The binder covered a patch of the target where a helical stretch, with exposed leucines, glycines and acidic residues, ran into a proline-rich loop and the start of a strand. The target was an antibiotic biosynthesis monooxygenase from Actinomycetota, or possibly one domain of it, and the binder was a 69-residue minibinder.

Target: MLQDRRSTLMARPGLVIQFKTKPDTAEQFNDILVRALEHVEAEAGTRPWLTLRAEQDPTVFFLVDLFDDEDARNAHLGGAAAELILGTGGDLLAEAPTPVPTTLVAGKAV

Starting binder: PELTPEEKAEHMRQGLRLLIEFWRELEAESQAVIDSSPDERARARARLNKRRFARERRILEKKLRKVSQ

Modelled complex:
């Protein structure tokens, strides 16, 4: 018998992360997020993956992503996109990023 | 209004501690899979993940020591 599909759908994990760059590194960080997309495209279980820039404060960015399951989230966090953003990109930040693990409540086009 | 330099430094230290704990929790989850999963592929993925997460944690611990002078 297959596992309960409703339980699997309700358990879709995700992450929400805010980044705050130094005053003069926002464009470099933006470029890092754009470069990271290539690596994320190779991750079948990372979908969606969205990086957003605040309109009223150009030094503030957000990352919102969902994963097929916990293994996909762990693979992403151990993968090249996360290493680029948190490693190389981390030197551009004025504050340590605060990842918030999440569970999907509702979504459209996800 | 804006945080003082010392308040910014303390905010950075607090954020680094939270981020270090985030990676430590992922390492612990990976170790639990290594210890208990009957699935060899799951154990192999967990060993890889644990190494990667530990590397990230150690980098942040070094940065925290520099900020904590």
């Amino acid at each position: 018998m297959l596992q309960d599909r409703r339980s699997t759908l309700m358990a879709r994990p995700g992450l929400v992360i805010q980044f705050k760059t130094k005053p003069d590194t926002a464009e470099q960080f933006n470029d890092i997020l754009v470069r990271a997309l290539e690596h994320v495209e190779a991750e079948a279980g990372t979908r969606p993956w969205l990086t957003l820039r605040a309109e009223q404060d150009p030094t503030v960015f957000f990352l919102v992503d969902l994963f097929d399951d916990e293994d996909a989230r762990n693979a992403h966090l151990g993968g090249a996109a996360a290493e680029l953003i948190l490693g190389t990109g981390g030197d551009l930040l004025a504050e340590a990023p605060t990842p918030v693990p999440t569970t999907l409540v509702a979504g459209k086009a996800v | 209004p804006e945080l003082t330099p010392e308040e910014k430094a303390e905010h950075m230290r607090q954020g680094l501690r939270l981020l270090i704990e985030f990676w430590r929790e992922l390492e612990a989850e990976s170790q639990a899979v290594i210890d208990s999963s009957p699935d060899e592929r799951a154990r192999a993925r967990a060993r890889l993940n644990k190494r990667r997460f530990a590397r990230e944690r150690r980098i942040l611990e070094k940065k925290l020591r520099k900020v904590s002078q």

The binder's first helix lay along the target's A94–P101 segment and reached L77 and L86, while its second faced D71, N74, L77 and G78. All structures and binding effects described here were predicted by computation, and none was measured. Each mutant was built on the best design so far, called the baseline, and compared with it.

## Mutant 1: positions 22, 52 and 53

F22→M/R52→N/F53→M was far inferior to the starting design by the score. In that baseline, the binder's F22 had rested against the target's L77, P99 and P101, F53 against N74 and L77, and R52 had hydrogen-bonded to the backbone of G78. The mutant could not be placed confidently on the target. Trading two rigid rings for flexible methionines may have loosened the packing around L77, although the three swaps could not be separated.

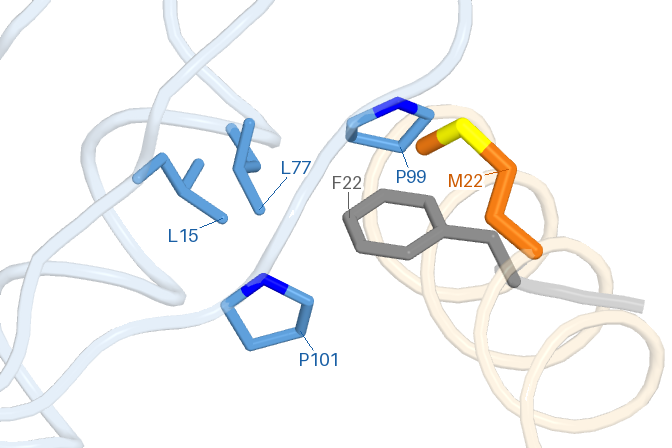
The F22→M swap near the target's L77, P99 and P101, with the old side chain in gray, the new one in orange and target residues in blue. The close-ups each come from a single predicted structure, whose polar contacts are dashed; the text goes by what most predictions agree on, which may be fewer bonds.

## Mutant 2: positions 26, 45 and 63

The predicted effect of L26→F/R45→I/K63→R was strongly negative, and no reliable pose emerged. The binder's L26 had touched the target's L77, R45 had formed a salt bridge with D71, and K63 had only grazed G90. Isoleucine cannot pair with a carboxylate, and phenylalanine needs more room than leucine, so either change could have contributed.

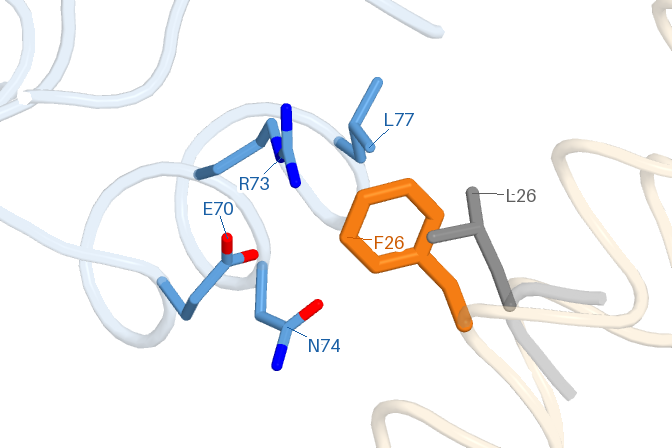
L26→F beside the target's E70, R73, N74 and L77.

## Mutant 3: positions 19 and 22

With L19→R/F22→H, the score fell far below the baseline's. These two binder residues had together covered the target's P97, P99, P101 and L77, and the mutant had no dependable binding mode. Proline rings offer mostly hydrocarbon surface, which probably gave a charged arginine and a polar histidine little in return for leaving water.

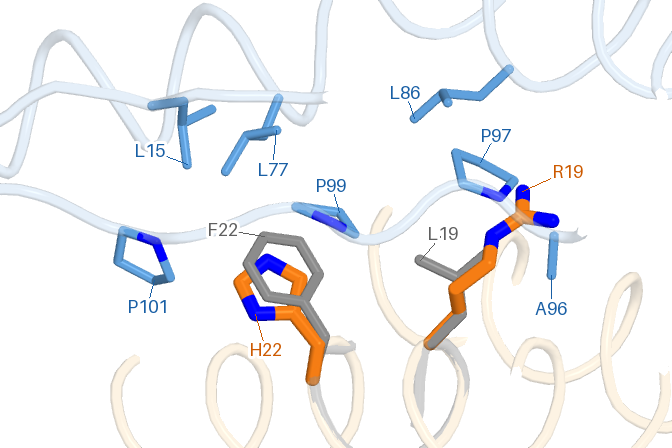
L19→R/F22→H laid onto the earlier design's pose, near the target's L77, P97, P99 and P101.

## Mutant 4: positions 45 and 52

R45→K/R52→S was superior by the score and became the baseline. The binder's K45 kept the salt bridge to the target's D71 and also packed against it. S52 gave up arginine's hydrogen bond to the G78 backbone but still touched that glycine, which F53 now reached too. Elsewhere, the binder's H11 lost contact with E95, and its E56 came up against the target's E83, placing two negative charges together.

A glycine leaves the target's backbone exposed, so a small residue opposite it may have let the helices sit closer, though neither swap was tested alone here.

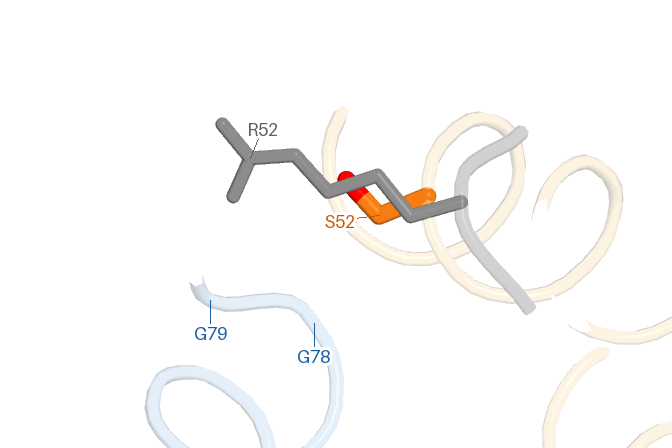
R52→S opposite the target's G78 and G79.

## Mutant 5: positions 26 and 53

L26→Y/F53→M had a large negative predicted effect. Both binder positions had bordered the target's L77, with F53 also covering N74 and G78, and the mutant's placement was uncertain. Each of the two ring substitutions at 26 had now accompanied a lost pose, as had methionine at 53 on both occasions. Crowding at one position and poorer coverage at the other were equally plausible.

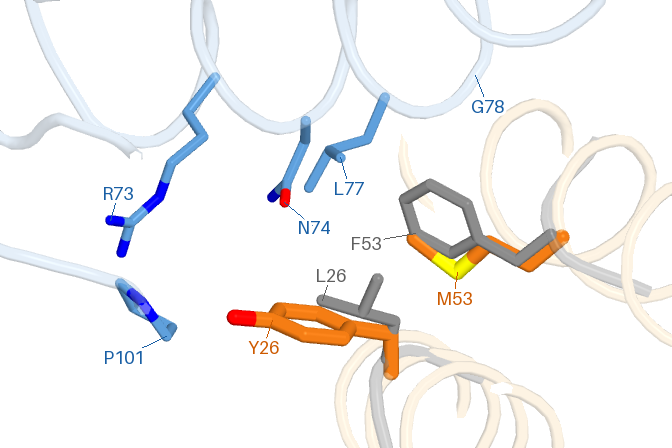
L26→Y/F53→M overlaid on the earlier design's pose, around the target's N74, L77 and G78.

## Mutant 6: position 15

The single swap G15→A proved far inferior by the score. The binder's G15 had made only glancing contact with the target's A96, yet adding one methyl group left no trustworthy pose. Alanine normally stabilizes a helix better than glycine, so a likelier explanation was lack of space where the helix passed the target's loop. A residue with hardly any contacts can matter because of the room it leaves.

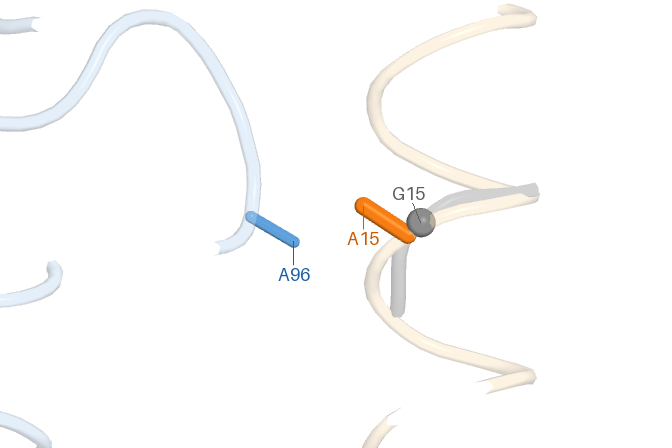
G15→A superimposed on the earlier design's pose, next to the target's A96.

## Mutant 7: positions 19, 45 and 52

For L19→V/K45→Q/S52→F, the predicted effect was heavily negative, with no convincing pose. Valine shortened the binder side chain that had reached the target's P97 and P99, glutamine removed the charge that had paired with D71, and phenylalanine put a ring where serine had met G78. Any of these could have disturbed the fit.

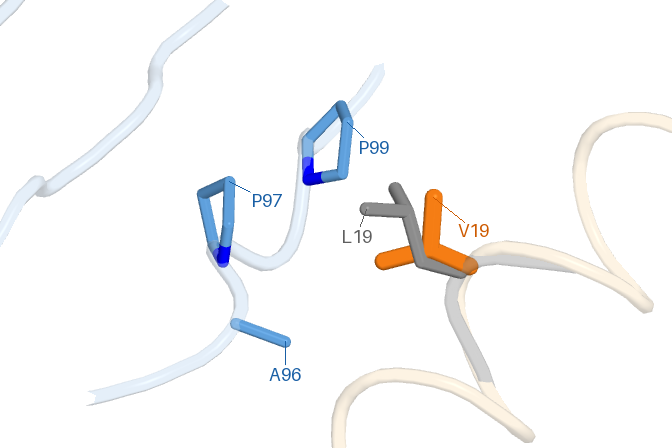
L19→V placed on the earlier design's pose, by the target's A96, P97 and P99.

## Mutant 8: positions 22, 53 and 63

F22→L/F53→L/K63→R scored as far inferior. In the baseline, the binder's two phenylalanines had flanked the target's L77, while K63 had hydrogen-bonded to the G87 backbone and paired with D91. No arrangement of the mutant was predicted with confidence. Leucine preserved the nonpolar character, which hinted that the size and flat shape of the rings mattered, although the swap at 63 could not be excluded.

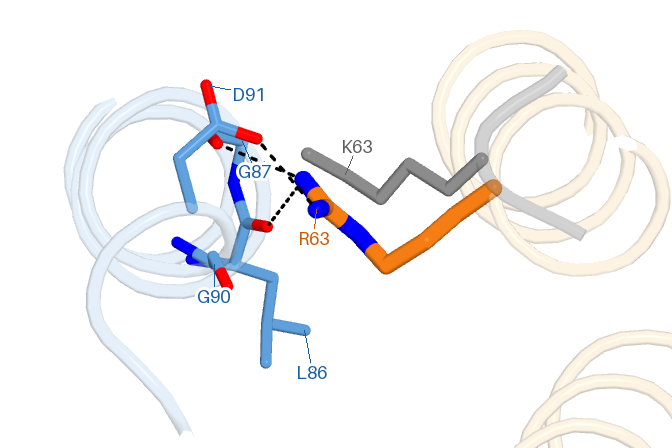
K63→R near the target's L86, G87, G90 and D91.

## Mutant 9: position 23

W23→Y had a positive predicted effect and was carried forward. The binder's tryptophan had packed against the target's L77 and L86. Tyrosine kept both contacts and added a hydrogen bond to the L77 backbone, while the binder's H11 regained its contact with E95. Because this swap came alone, the gain belonged to it. The likely reason was that tyrosine offered a ring for the leucines together with a hydroxyl placed to reach the main chain.

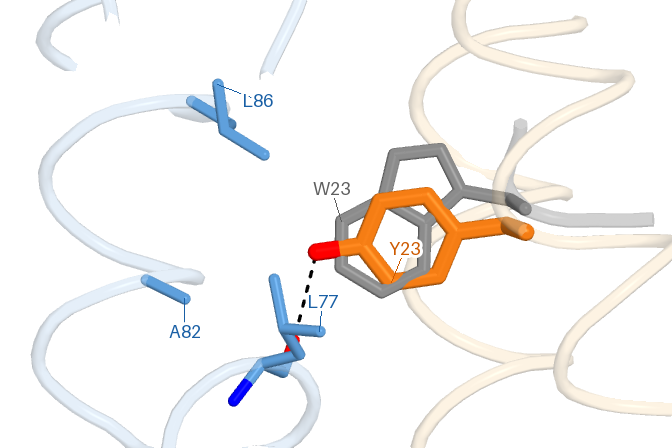
W23→Y among the target's L77, A82 and L86.

## Mutant 10: positions 45, 56 and 63

K45→R/E56→M/K63→Q came out superior by the score, and all three swaps entered the baseline. The binder's R45 held the target's D71 as lysine had. M56 removed the like-charge pairing with E83 and packed against A82, E83 and L86. Q63 lost lysine's salt bridge to D91 but hydrogen-bonded to the backbone of both L86 and G87. The binder's K66 now paired with D91, and I59 touched E83.

Replacing a repelled carboxylate with a long nonpolar side chain was an appealing explanation, but the new hydrogen bonding could have helped as well.

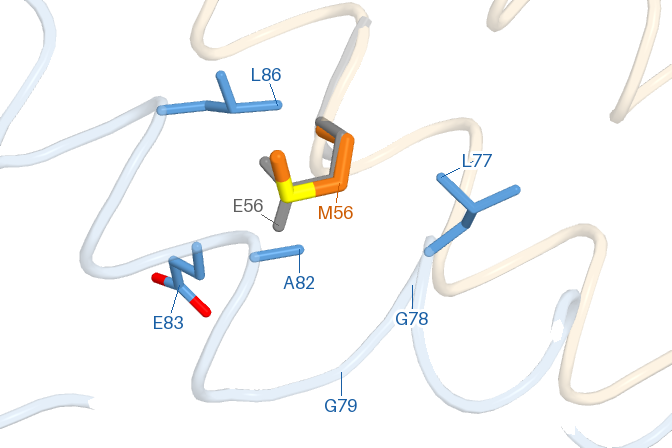
E56→M facing the target's A82, E83 and L86.

## Mutant 11: positions 12, 19 and 55

M12→F/L19→W/R55→K had a sharply negative predicted effect. The binder's F12 kept methionine's contacts with the target's A94, E95 and A96 and added L93. W19 stayed on P97 and P99, reached I17 and L86, and hydrogen-bonded to the P97 backbone. K55 preserved arginine's salt bridge with E83, while H11 slipped off E95. These mostly richer contacts did not explain the result, a reminder that touching more of the target need not mean fitting it better.

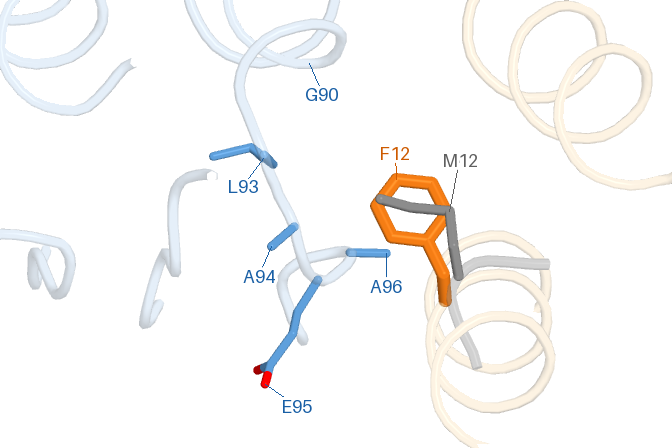
M12→F alongside the target's L93, A94, E95 and A96.

## Mutant 12: positions 22 and 45

By the score, F22→R/R45→S was inferior. Neither new binder residue held a steady contact, so the packing on the target's L77, P99 and P101 and the salt bridge to D71 were both gone, along with H11's contact with E95. Arginine was presumably too polar for the proline patch, and serine too short and uncharged to pair with the aspartate.

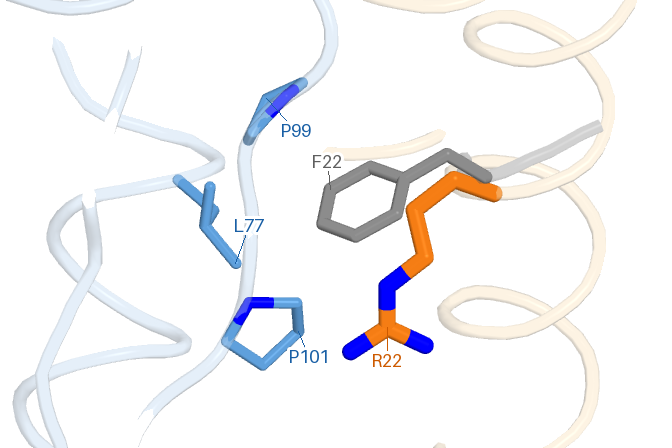
F22→R by the target's L77, P99 and P101.

## Mutant 13: positions 56 and 59

The pair M56→V/I59→F was far inferior by the score. Where the binder's methionine had packed against the target's A82, E83 and L86, valine merely brushed L77, E83 and L86. F59 touched G87 instead of E83, and Q63 lost its hydrogen bond to the G87 backbone. Valine seemed too short to fill the space, and the new ring may have displaced the glutamine.

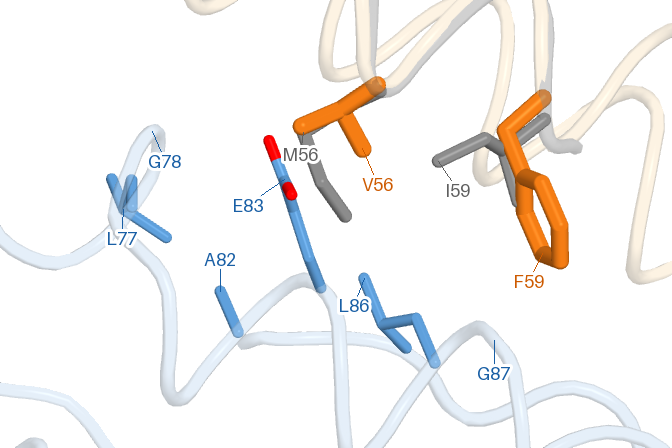
M56→V/I59→F near the target's A82, E83, L86 and G87.

## Mutant 14: positions 21, 22 and 53

A large negative effect was predicted for E21→A/F22→R/F53→R, which had no well-defined pose. The binder's E21 had made no lasting target contact, but the other swaps put charges in place of both rings around the target's L77. Mutant 12 had retained a pose with R22, so the additional loss of F53 was a reasonable suspect, though not an isolated one.

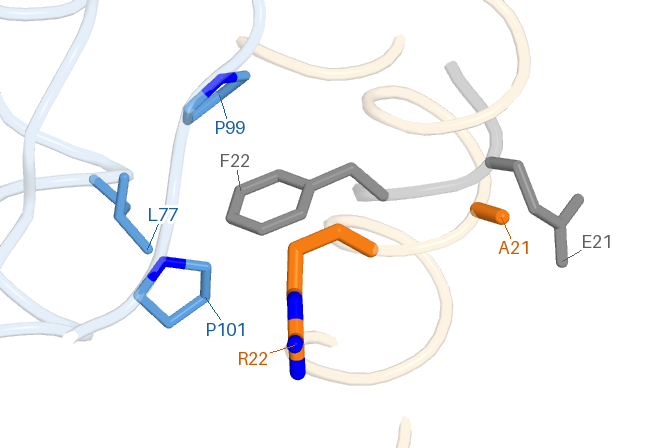
E21→A/F22→R with the target's L77, P99 and P101.

## Mutant 15: positions 12, 19 and 59

M12→L/L19→Y/I59→F left the design far inferior by the score. The binder's L12 lost the target's A94 but kept E95 and A96, Y19 added L86 to its two prolines, and F59 moved from E83 to L86 and G87.

The changes spread further. The binder's H11 left E95, F22 left P101, and Q63 lost its hydrogen bond to the L86 backbone while gaining one to D91. Its E29 paired with the target's R73 but also approached the like-charged E70. The bulkier residues may have nudged the binder out of its earlier fit.

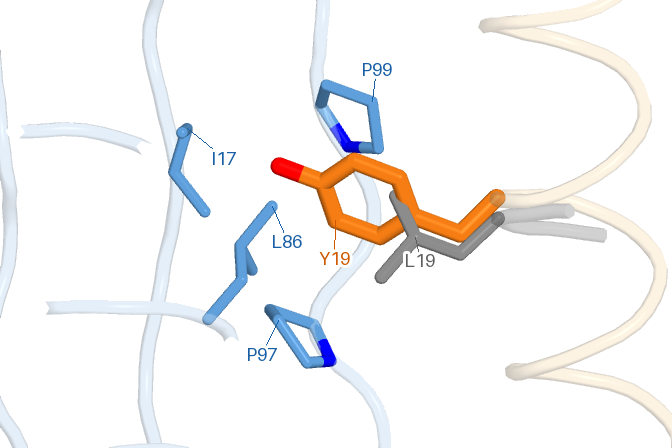
L19→Y near the target's I17, L86, P97 and P99.

## Mutant 16: position 45

R45→K was essentially neutral by the score, so the baseline kept arginine. Either binder residue packed against the target's D71 and formed a salt bridge with it. This suggested in hindsight that R52→S had driven the gain in mutant 4, and the swaps at 56 and 63 that in mutant 10, although the backgrounds differed.

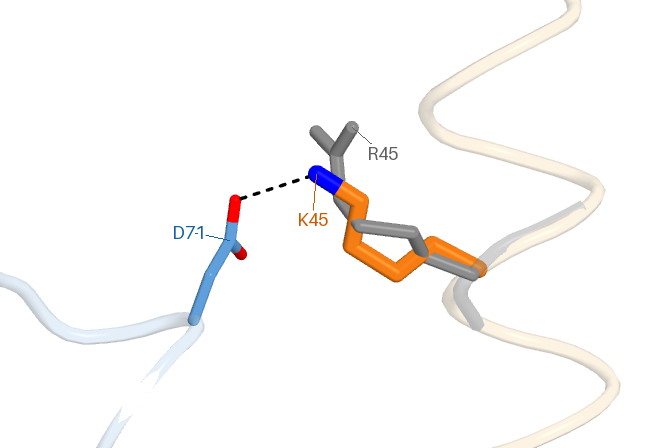
R45→K opposite the target's D71.

## What the target asked of a binder

The best design was mutant 10, which carried W23→Y/R52→S/E56→M/K63→Q relative to the start. It was far superior to the starting design by the score, and its interface was predicted with confidence.

Final binder: PELTPEEKAEHMRQGLRLLIEFYRELEAESQAVIDSSPDERARARARLNKRSFARMRRILEKQLRKVSQ

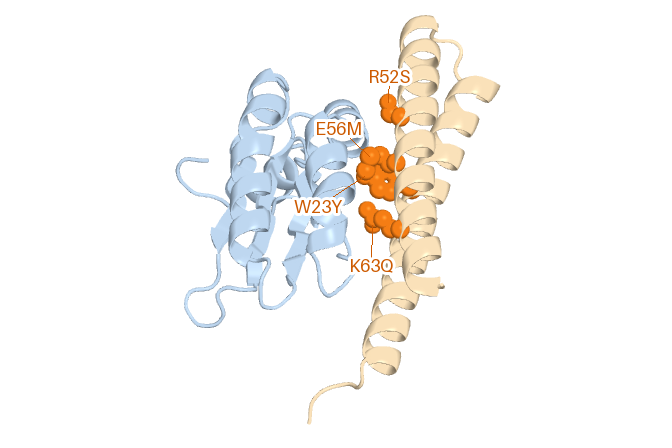
The whole final complex, with the target in pale blue, the binder in pale orange and side chains that differ from the start as orange spheres.

The predictions favored a closely fitted nonpolar center. The binder's F22, Y23, L26 and F53 surrounded the target's L77, with Y23 also hydrogen-bonding to its backbone. L19 and F22 covered the prolines, and M12 and L16 lay along the loop at A96. Glycine was preferred to alanine at binder position 15, and a small serine appeared to suit position 52, opposite G78.

Around this center, the favored design had a long, uncharged M56 against the target's A82, E83 and L86, and Q63 bonded to exposed backbone. Positive binder residues met the acidic rim: arginine or lysine at 45 for D71, R55 for E83 and K66 for D91.

The predictions argued against replacing F22 or F53, changing the size or charge of L19, shortening M56, removing the charge at 45, or adding rings at 26 or 59. Those warnings all came from combined swaps, so they were less certain than the single-swap preferences for glycine at 15 and tyrosine at 23.